# Designing a minibinder for a plastocyanin-like domain

The target is a plastocyanin-like domain-containing protein from Actinomycetes: MFGAVVIDPPGLPEVDHEYLLVQNETYLGPAGDSDGPADAAVAPENVATGVPSLTMFNGHATQYMHAPLAAQVGDRVRIWVLAAGPSKGVSFHVVGGQFDTVYKEGVYLLRPGETGGGGAQVLDLASAQGGFVELEFSEPGTYPFVNHSLAEAERGAKGLIRVSP

The starting binder has 67 residues: SNIEMQIAALERIMKVAKKQPFSKEELEVIARYLLYRARKLKKQGSPEAERLYKEMKEFIEYIKKKH

Co-folded model of the target and the binder:
């Protein structure tokens, strides 16, 4: 009887749910008023202020408040995050969750079995950077995700994950 | 290797992006990120990185044709 050496295939492991979130910003006039009217025009010159009017995941500030990402208890969830800018990074956090895997710019910062055990609260990305987090949920519920730079969450960088049994 | 993992990760982002209902503008942002990362890896001289770079350029053409 032969024992066979099984070499893990190169590549990214499969997960049960995999999502991509792209944070981007919209600048409306006038400068310094983050609560500009609903019909205010895009004002690209206000990019220089570094104070966006809206900060969004996937181009809509309320999309994931109204249409949550889905998961199930015990499933492995991977969330890719890209900080598209132009100015702000992302401190990506899931409220009530903890990441056991963090991958940033080509490097695992946290990975079960390789970097030791533990958990991370945040994937921190500068503008133009990307990465992913992985977690599992042990309880059903609705879990907010946010840019933990909370001014940006207030501007719309937030959403929900609905975890069913 | 680390380079092989980075290539696989970039290919996975592209596959996920194609399955989600992104607008043309959002896909262009994603493609720009992928191309920049692929170009960095290409400079390291890996044949797999060269193949990835060509694949990312094809993704840009896919976005143009679809929209």
């Amino acid at each position: 009887m032969f024992g066979a050496v099984v070499i893990d295939p190169p590549g990214l492991p499969e997960v049960d749910h995999e999502y991509l979130l792209v944070q981007n910003e919209t600048y409306l006039g006038p400068a310094g008023d983050s609560d500009g009217p609903a019909d205010a025009a895009v004002a690209p010159e206000n990019v220089a202020t570094g104070v966006p009017s809206l900060t969004m995941f996937n181009g809509h500030a309320t999309q994931y408040m109204h249409a949550p990402l889905a998961a199930q208890v015990g499933d492995r969830v991977r969330i890719w995050v890209l900080a598209a800018g132009p100015s702000k990074g992302v401190s990506f956090h899931v409220v009530g969750g903890q990441f056991d895997t963090v991958y940033k710019e080509g490097v695992y910062l946290l990975r079960p079995g390789e970097t030791g055990g533990g958990g991370a609260q945040v994937l921190d990305l500068a503008s133009a950077q990307g990465g992913f987090v992985e977690l599992e949920f042990s309880e059903p519920g609705t879990y907010p995700f946010v840019n933990h730079s909370l001014a940006e969450a207030e501007r719309g960088a937030k959403g929900l994950i609905r975890v069913s049994p | 290797s680390n380079i092989e993992m980075q290539i696989a990760a970039l290919e996975r982002i592209m596959k996920v992006a194609k399955k989600q209902p992104f607008s043309k503008e959002e896909l262009e942002v994603i493609a720009r990120y992928l191309l920049y990362r692929a170009r960095k890896l290409k400079k390291q001289g890996s044949p797999e990185a060269e193949r990835l770079y060509k694949e990312m350029k094809e993704f840009i053409e896919y976005i143009k044709k679809k929209h």

The site is a face of strands bearing target L20, V22, W80, L82 and Y103, bordered by the acidic E14, E18 and E105. Two binder helices and their connecting loop lie across it. All structures and outcomes here are computed predictions and may not reflect real binding.

## Mutant 1

Q: Binder E26 hydrogen-bonds to the target G59 backbone, V29 grazes target V22 and A84, and R37 forms a salt bridge with target E105. Are E26T, V29I and R37K a predicted help, a hindrance, or neither?

A: A predicted help, and all three are carried forward. T26 trades the hydrogen bond for packing on target V22, I29 reaches target N24, and K37 keeps the salt bridge. Closer packing may explain the gain.

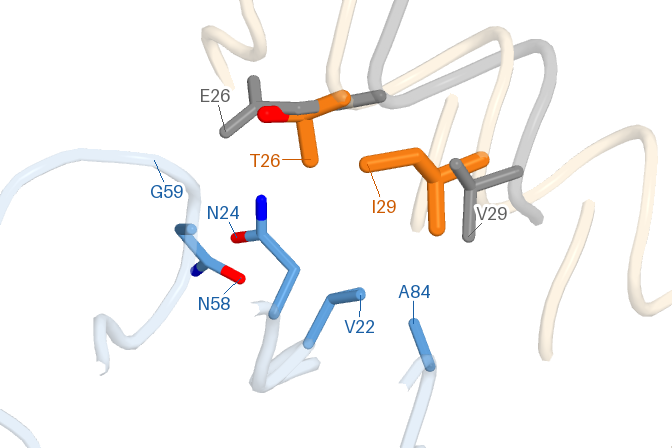
E26T and V29I near target V22, N24 and G59, with old side chains gray, new ones orange and target residues blue. In every panel, a dashed line is a polar contact in that particular model; the text goes by what most predictions agree on, which may be fewer bonds.

## Mutant 2

Q: Binder E4 and A17, in helix 1, only brush target P10 and L20, respectively. Do E4A and A17P do anything to predicted binding?

A: Yes, they weaken it greatly, so the running best stands. Neither new residue holds a steady contact, and binder Y33 loses its hydrogen bond to target E105. Proline lacks a backbone NH and may distort the helix.

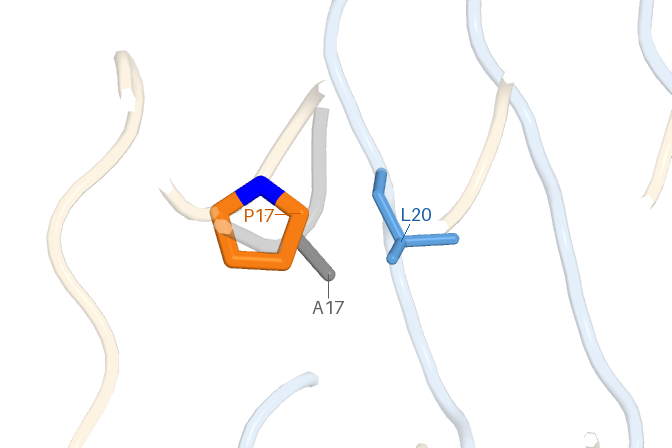
A17P beside target L20.

## Mutant 3

Q: Binder M5 touches target L12 and Y103, A9 rests on target W80 and Y103, and R12 pairs with target E14 and E18. What is the expected effect of M5L, A9I and R12E?

A: They are expected to diminish binding sharply and are dropped. L5 shifts to target Y108 and I9 adds target L12. E12 loses both salt bridges and puts negative charge beside target E18, the likeliest cause.

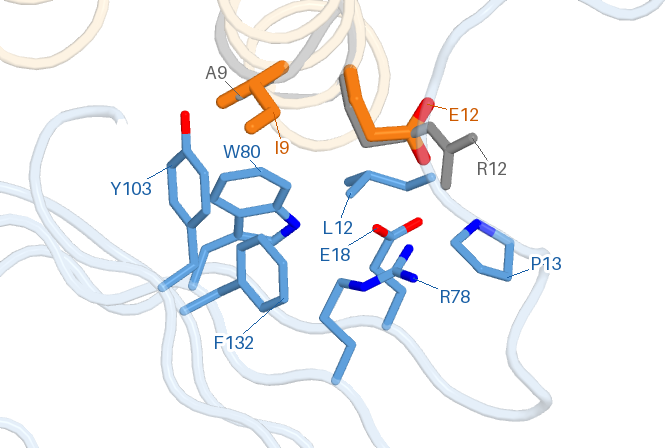
R12E and A9I near target E18, W80 and Y103.

## Mutant 4

Q: Binder A8 touches target G11, while Y33 lies on target L82 and G130 and hydrogen-bonds to E105. Would A8V and Y33F make the binder better?

A: Probably, yes: predicted binding improves, and both are kept. V8 stays on target G11. F33 gives up the hydrogen bond and settles against target L82, A84, A128 and Q129, a patch that may suit a purely nonpolar ring.

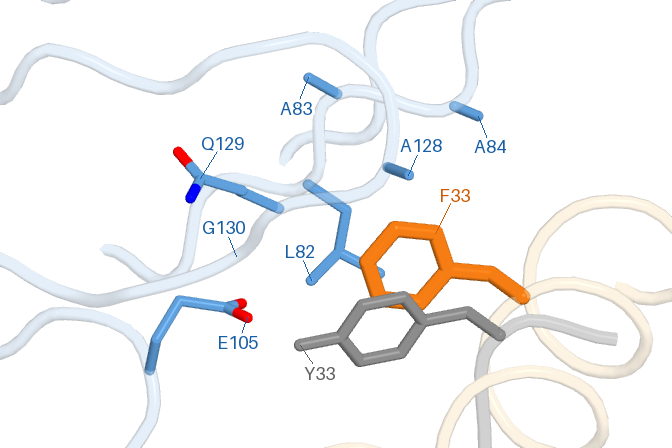
Y33F among target L82, A84, E105 and A128.

## Mutant 5

Q: Binder N2 hydrogen-bonds to the target G106 backbone, I13 covers target L20, W80 and L82, and Q20 hydrogen-bonds to the target L20 backbone. With N2E, I13K and Q20M, is predicted binding tightened or loosened?

A: Greatly loosened, by the look of it, and the mutant is discarded. No reliable pose emerges. Burying lysine's charge in a hydrophobic patch is a plausible cause, though the other substitutions may contribute.

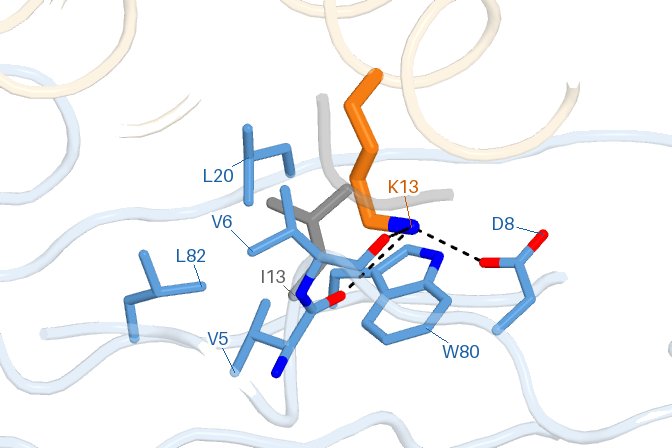
I13K with target L20, W80 and L82.

## Mutant 6

Q: Binder Q20 touches target Y19 and bonds to the L20 backbone, while F33 covers target L82, A84, A128 and Q129. With Q20L and F33A, is the binder predicted to become less sticky?

A: Yes, far less sticky, so neither is kept. The new leucine touches target Y19 but cannot make the side-chain hydrogen bond, and A33 only grazes target L82 and A84. Both losses probably matter.

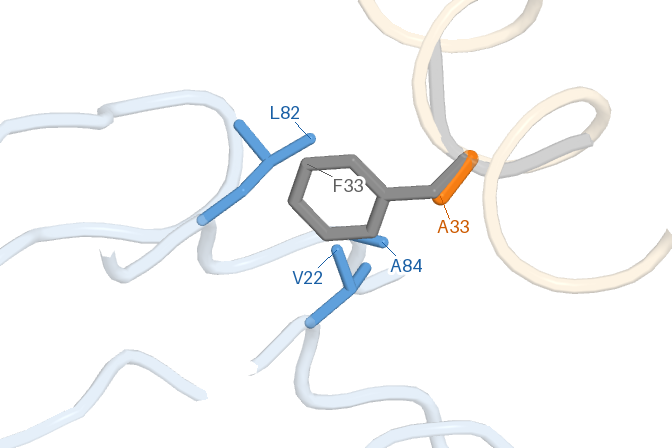
F33A near target L82 and A84, with the old binder laid onto the new pose.

## Mutant 7

Q: Binder N2 bonds to the target G106 backbone, and loop residue F22 leans on target L20 and N58. What is the verdict on N2R and F22H: help, hindrance, or neither?

A: A predicted help, giving a new running best. R2 hydrogen-bonds to the target E105 backbone and lies along G106 and V107. H22 keeps only target N58, while binder V16 regains target Y19 and L20. Arginine's reach may help, but its share cannot be separated from histidine's.

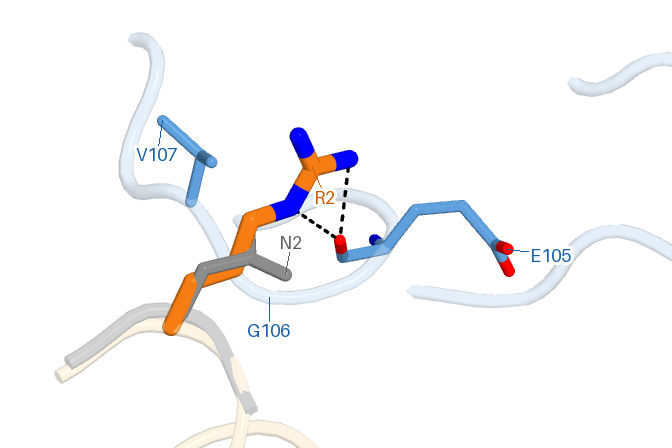
N2R beside target E105, G106 and V107.

## Mutant 8

Q: Binder A17 skims target L20, and I29 rests against target N24. Do A17E and I29K change predicted binding at all?

A: Yes, they weaken it severely and are set aside. The pose becomes uncertain, so contacts cannot explain the result. Charges may be unwelcome at these small nonpolar contacts.

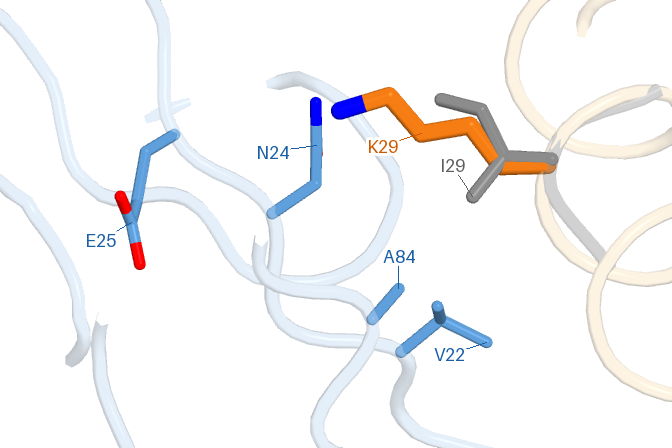
I29K near target V22 and N24, with the mutant laid onto the earlier pose.

## Mutant 9

Q: Binder R2 holds target residues 105 to 107, A9 sits on target W80 and Y103, and F33 covers target L82 and A84. In short, what should be expected of R2Y, A9K and F33Y?

A: Much weaker predicted binding, leaving the running best unchanged. Y2 hardly reaches the target, K9 pushes among target W80, Y103, Y108 and F132, and Y33 recovers its bond to target E105 but leaves A84 and A128. Lysine's extra contacts may not repay the cost of burying its charge.

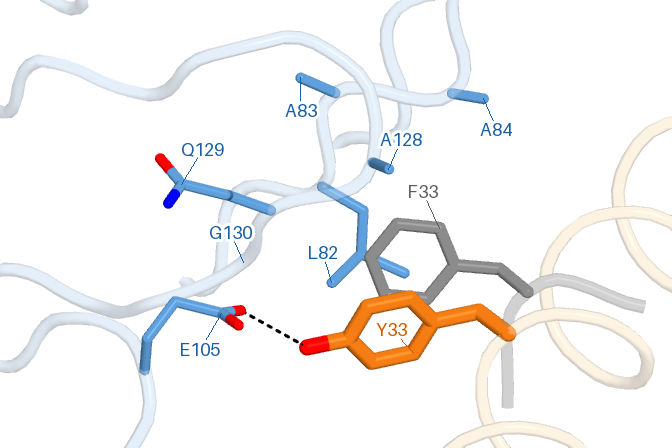
F33Y among target L82, A84, E105 and G130.

## Mutant 10

Q: Binder R2 and Q6 both touch target E105 and G106, and I13 covers target L20, W80 and L82. Would R2E, Q6F and I13R improve the binder?

A: Probably not; it looks far worse in prediction and is dropped. There is no dependable pose. Position 13 again brings charge to a hydrophobic patch, and E2 might also be repelled by target E105.

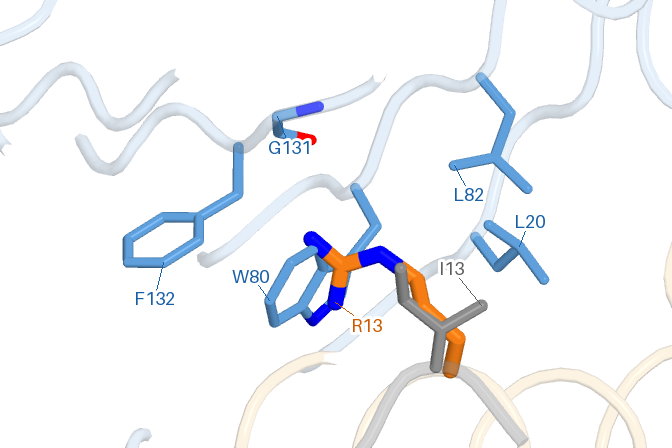
I13R near target L20, W80 and L82, with the mutant laid onto the earlier pose.

## Mutant 11

Q: Binder I13 spans target L20, W80 and L82, and I29 meets target N24. Do I13L and I29S tighten or loosen predicted binding?

A: They appear to loosen it and are not kept. L13 retains target L20 and W80 but misses L82, and S29 merely brushes target V22 and A84. Shape may matter at 13 as well as hydrophobicity, though the smaller serine could equally be responsible.

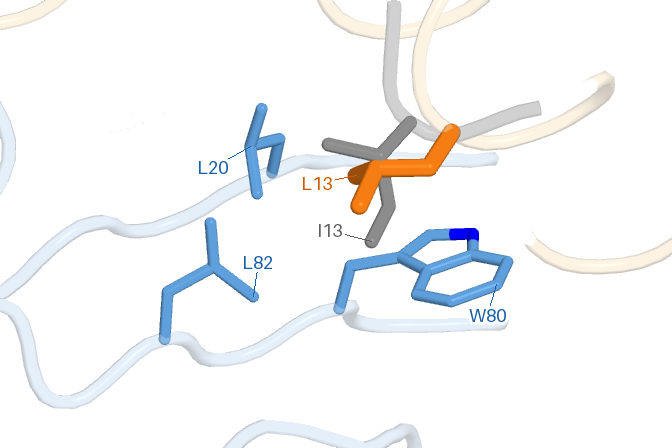
I13L against target L20, W80 and L82.

## Mutant 12

Q: Binder A9 touches target W80 and Y103, A17 grazes target L20, and H22 meets target N58. Do A9L, A17I and H22S make the modelled binder less sticky?

A: Yes, much less, so the running best stands. L9 gains no new partner, I17 packs against target L20, and S22 has no stable contact. Binder R2 slips off target G106 and V107, suggesting that added bulk displaces helix 1.

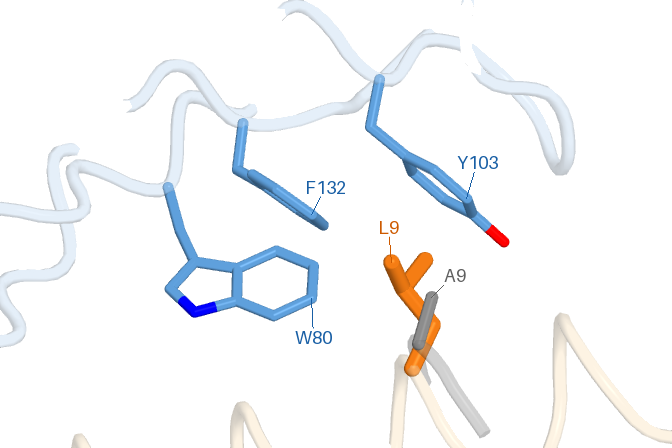
A9L near target W80, Y103 and F132.

## Mutant 13

Q: Binder M5 touches target G106 and makes a backbone hydrogen bond with target Y103, while A9 rests on target W80 and Y103. Are M5Y and A9R a help, a hindrance, or neither?

A: A predicted hindrance, and both are dropped. Y5 hydrogen-bonds to target D8, and R9 to target Y108 and the P10 backbone. However, R9 approaches the like charge of target R111, and binder R2 loses its hold. Those costs may outweigh the new bonds.

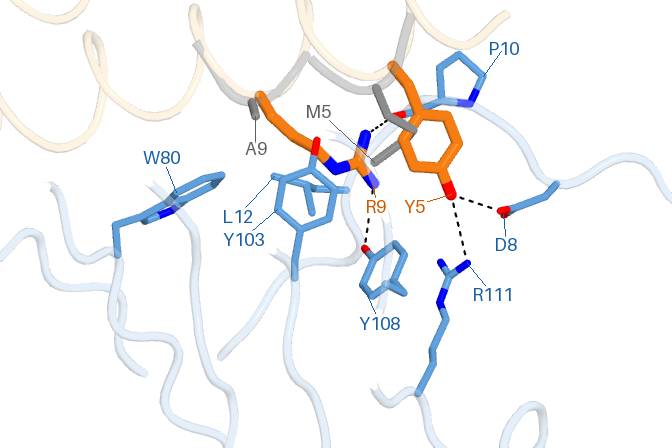
M5Y and A9R near target D8, P10, Y108 and R111.

## Mutant 14

Q: Binder A9 faces target W80 and Y103, and V16 lies on target E18, Y19 and L20. Do A9Y and V16E affect predicted binding?

A: Yes, they weaken it and are not retained. The binder adopts a different pose, with Y9 on target Y19 and Y64, and E16 barely reaching target N58 and G59. The original pose may have no room for tyrosine, or may disfavor an acid beside target E18.

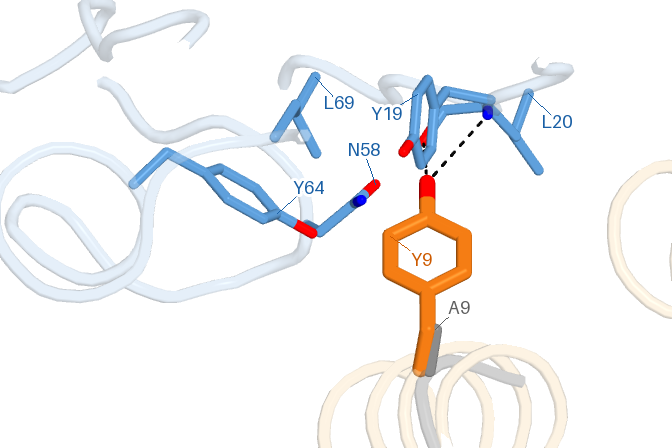
A9Y near target Y19, L20 and Y64, with the old binder laid onto the new pose.

## Mutant 15

Q: Binder Q6 touches target E105 and G106, F33 covers the target L82 patch, and K37 pairs with target E105 and bonds to the A128 backbone. What effect is expected from Q6F, F33M and K37E?

A: A large drop in predicted binding, so none is kept. F6 retains only target G106, M33 keeps most of the ring's partners, and E37 has no lasting contact. Losing the salt bridge through charge reversal is the likeliest explanation.

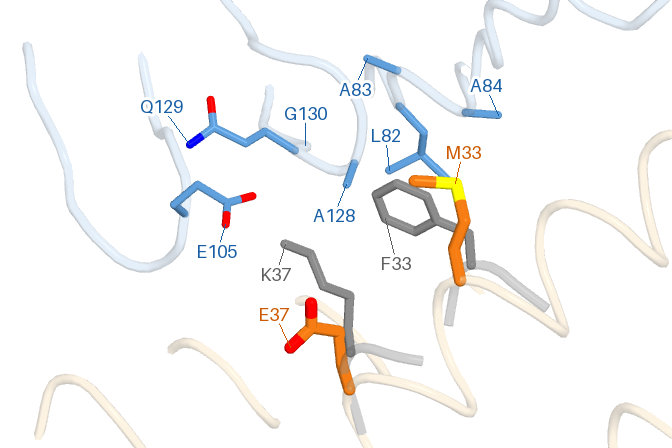
F33M and K37E near target L82, E105 and A128.

## Mutant 16

Q: Binder R2 bonds to the target E105 backbone, and I13 covers target L20, W80 and L82. Would R2A and I13R make the binder better?

A: Probably not; predicted binding looks far worse, and the running best stands. No trustworthy pose is found. All three mutants with a charge at 13 behave this way, which implicates that position, although each also changes position 2.

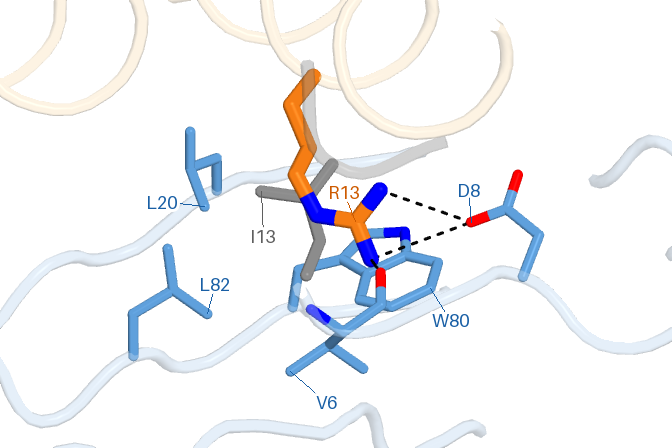
I13R with target L20, W80 and L82.

## What this target wants

The best design overall is mutant 7, which carries N2R, A8V, F22H, E26T, V29I, Y33F and R37K. It has a confidently modelled interface and is predicted to bind far better than the start.

Its sequence is: SRIEMQIVALERIMKVAKKQPHSKETLEIIARFLLYKARKLKKQGSPEAERLYKEMKEFIEYIKKKH

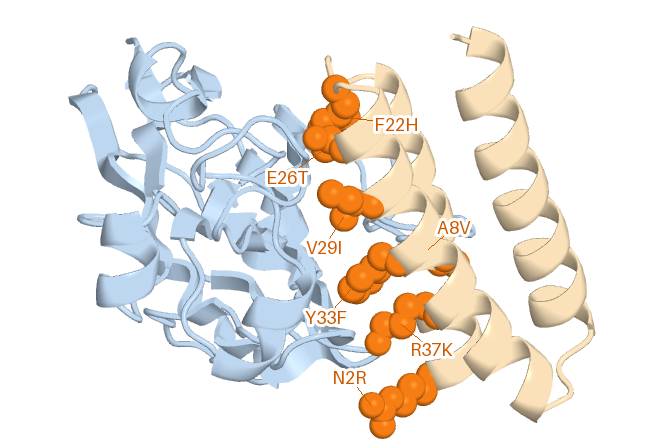
The final complex, with the target pale blue, the binder pale orange and side chains that differ from the start as orange spheres.

Since substitutions always come in groups, preferences at single positions are inferences. The predictions favor a nonpolar center: binder I13 on target L20, W80 and L82, a small A9 against target W80 and Y103, and F33 on target L82 and A84. Binder M5, V8, V16, I29 and I30 extend this packing.

Around that center, they favor positive and hydrogen-bonding side chains: binder R12 for target E14 and E18, K37 for target E105, and R2 and Q20 for the backbones of target E105 and L20, respectively.

They disfavor charge at binder position 13, bulk at 9, acids at 2, 12, 16 or 37, much smaller residues at 29 or 33, and proline in helix 1.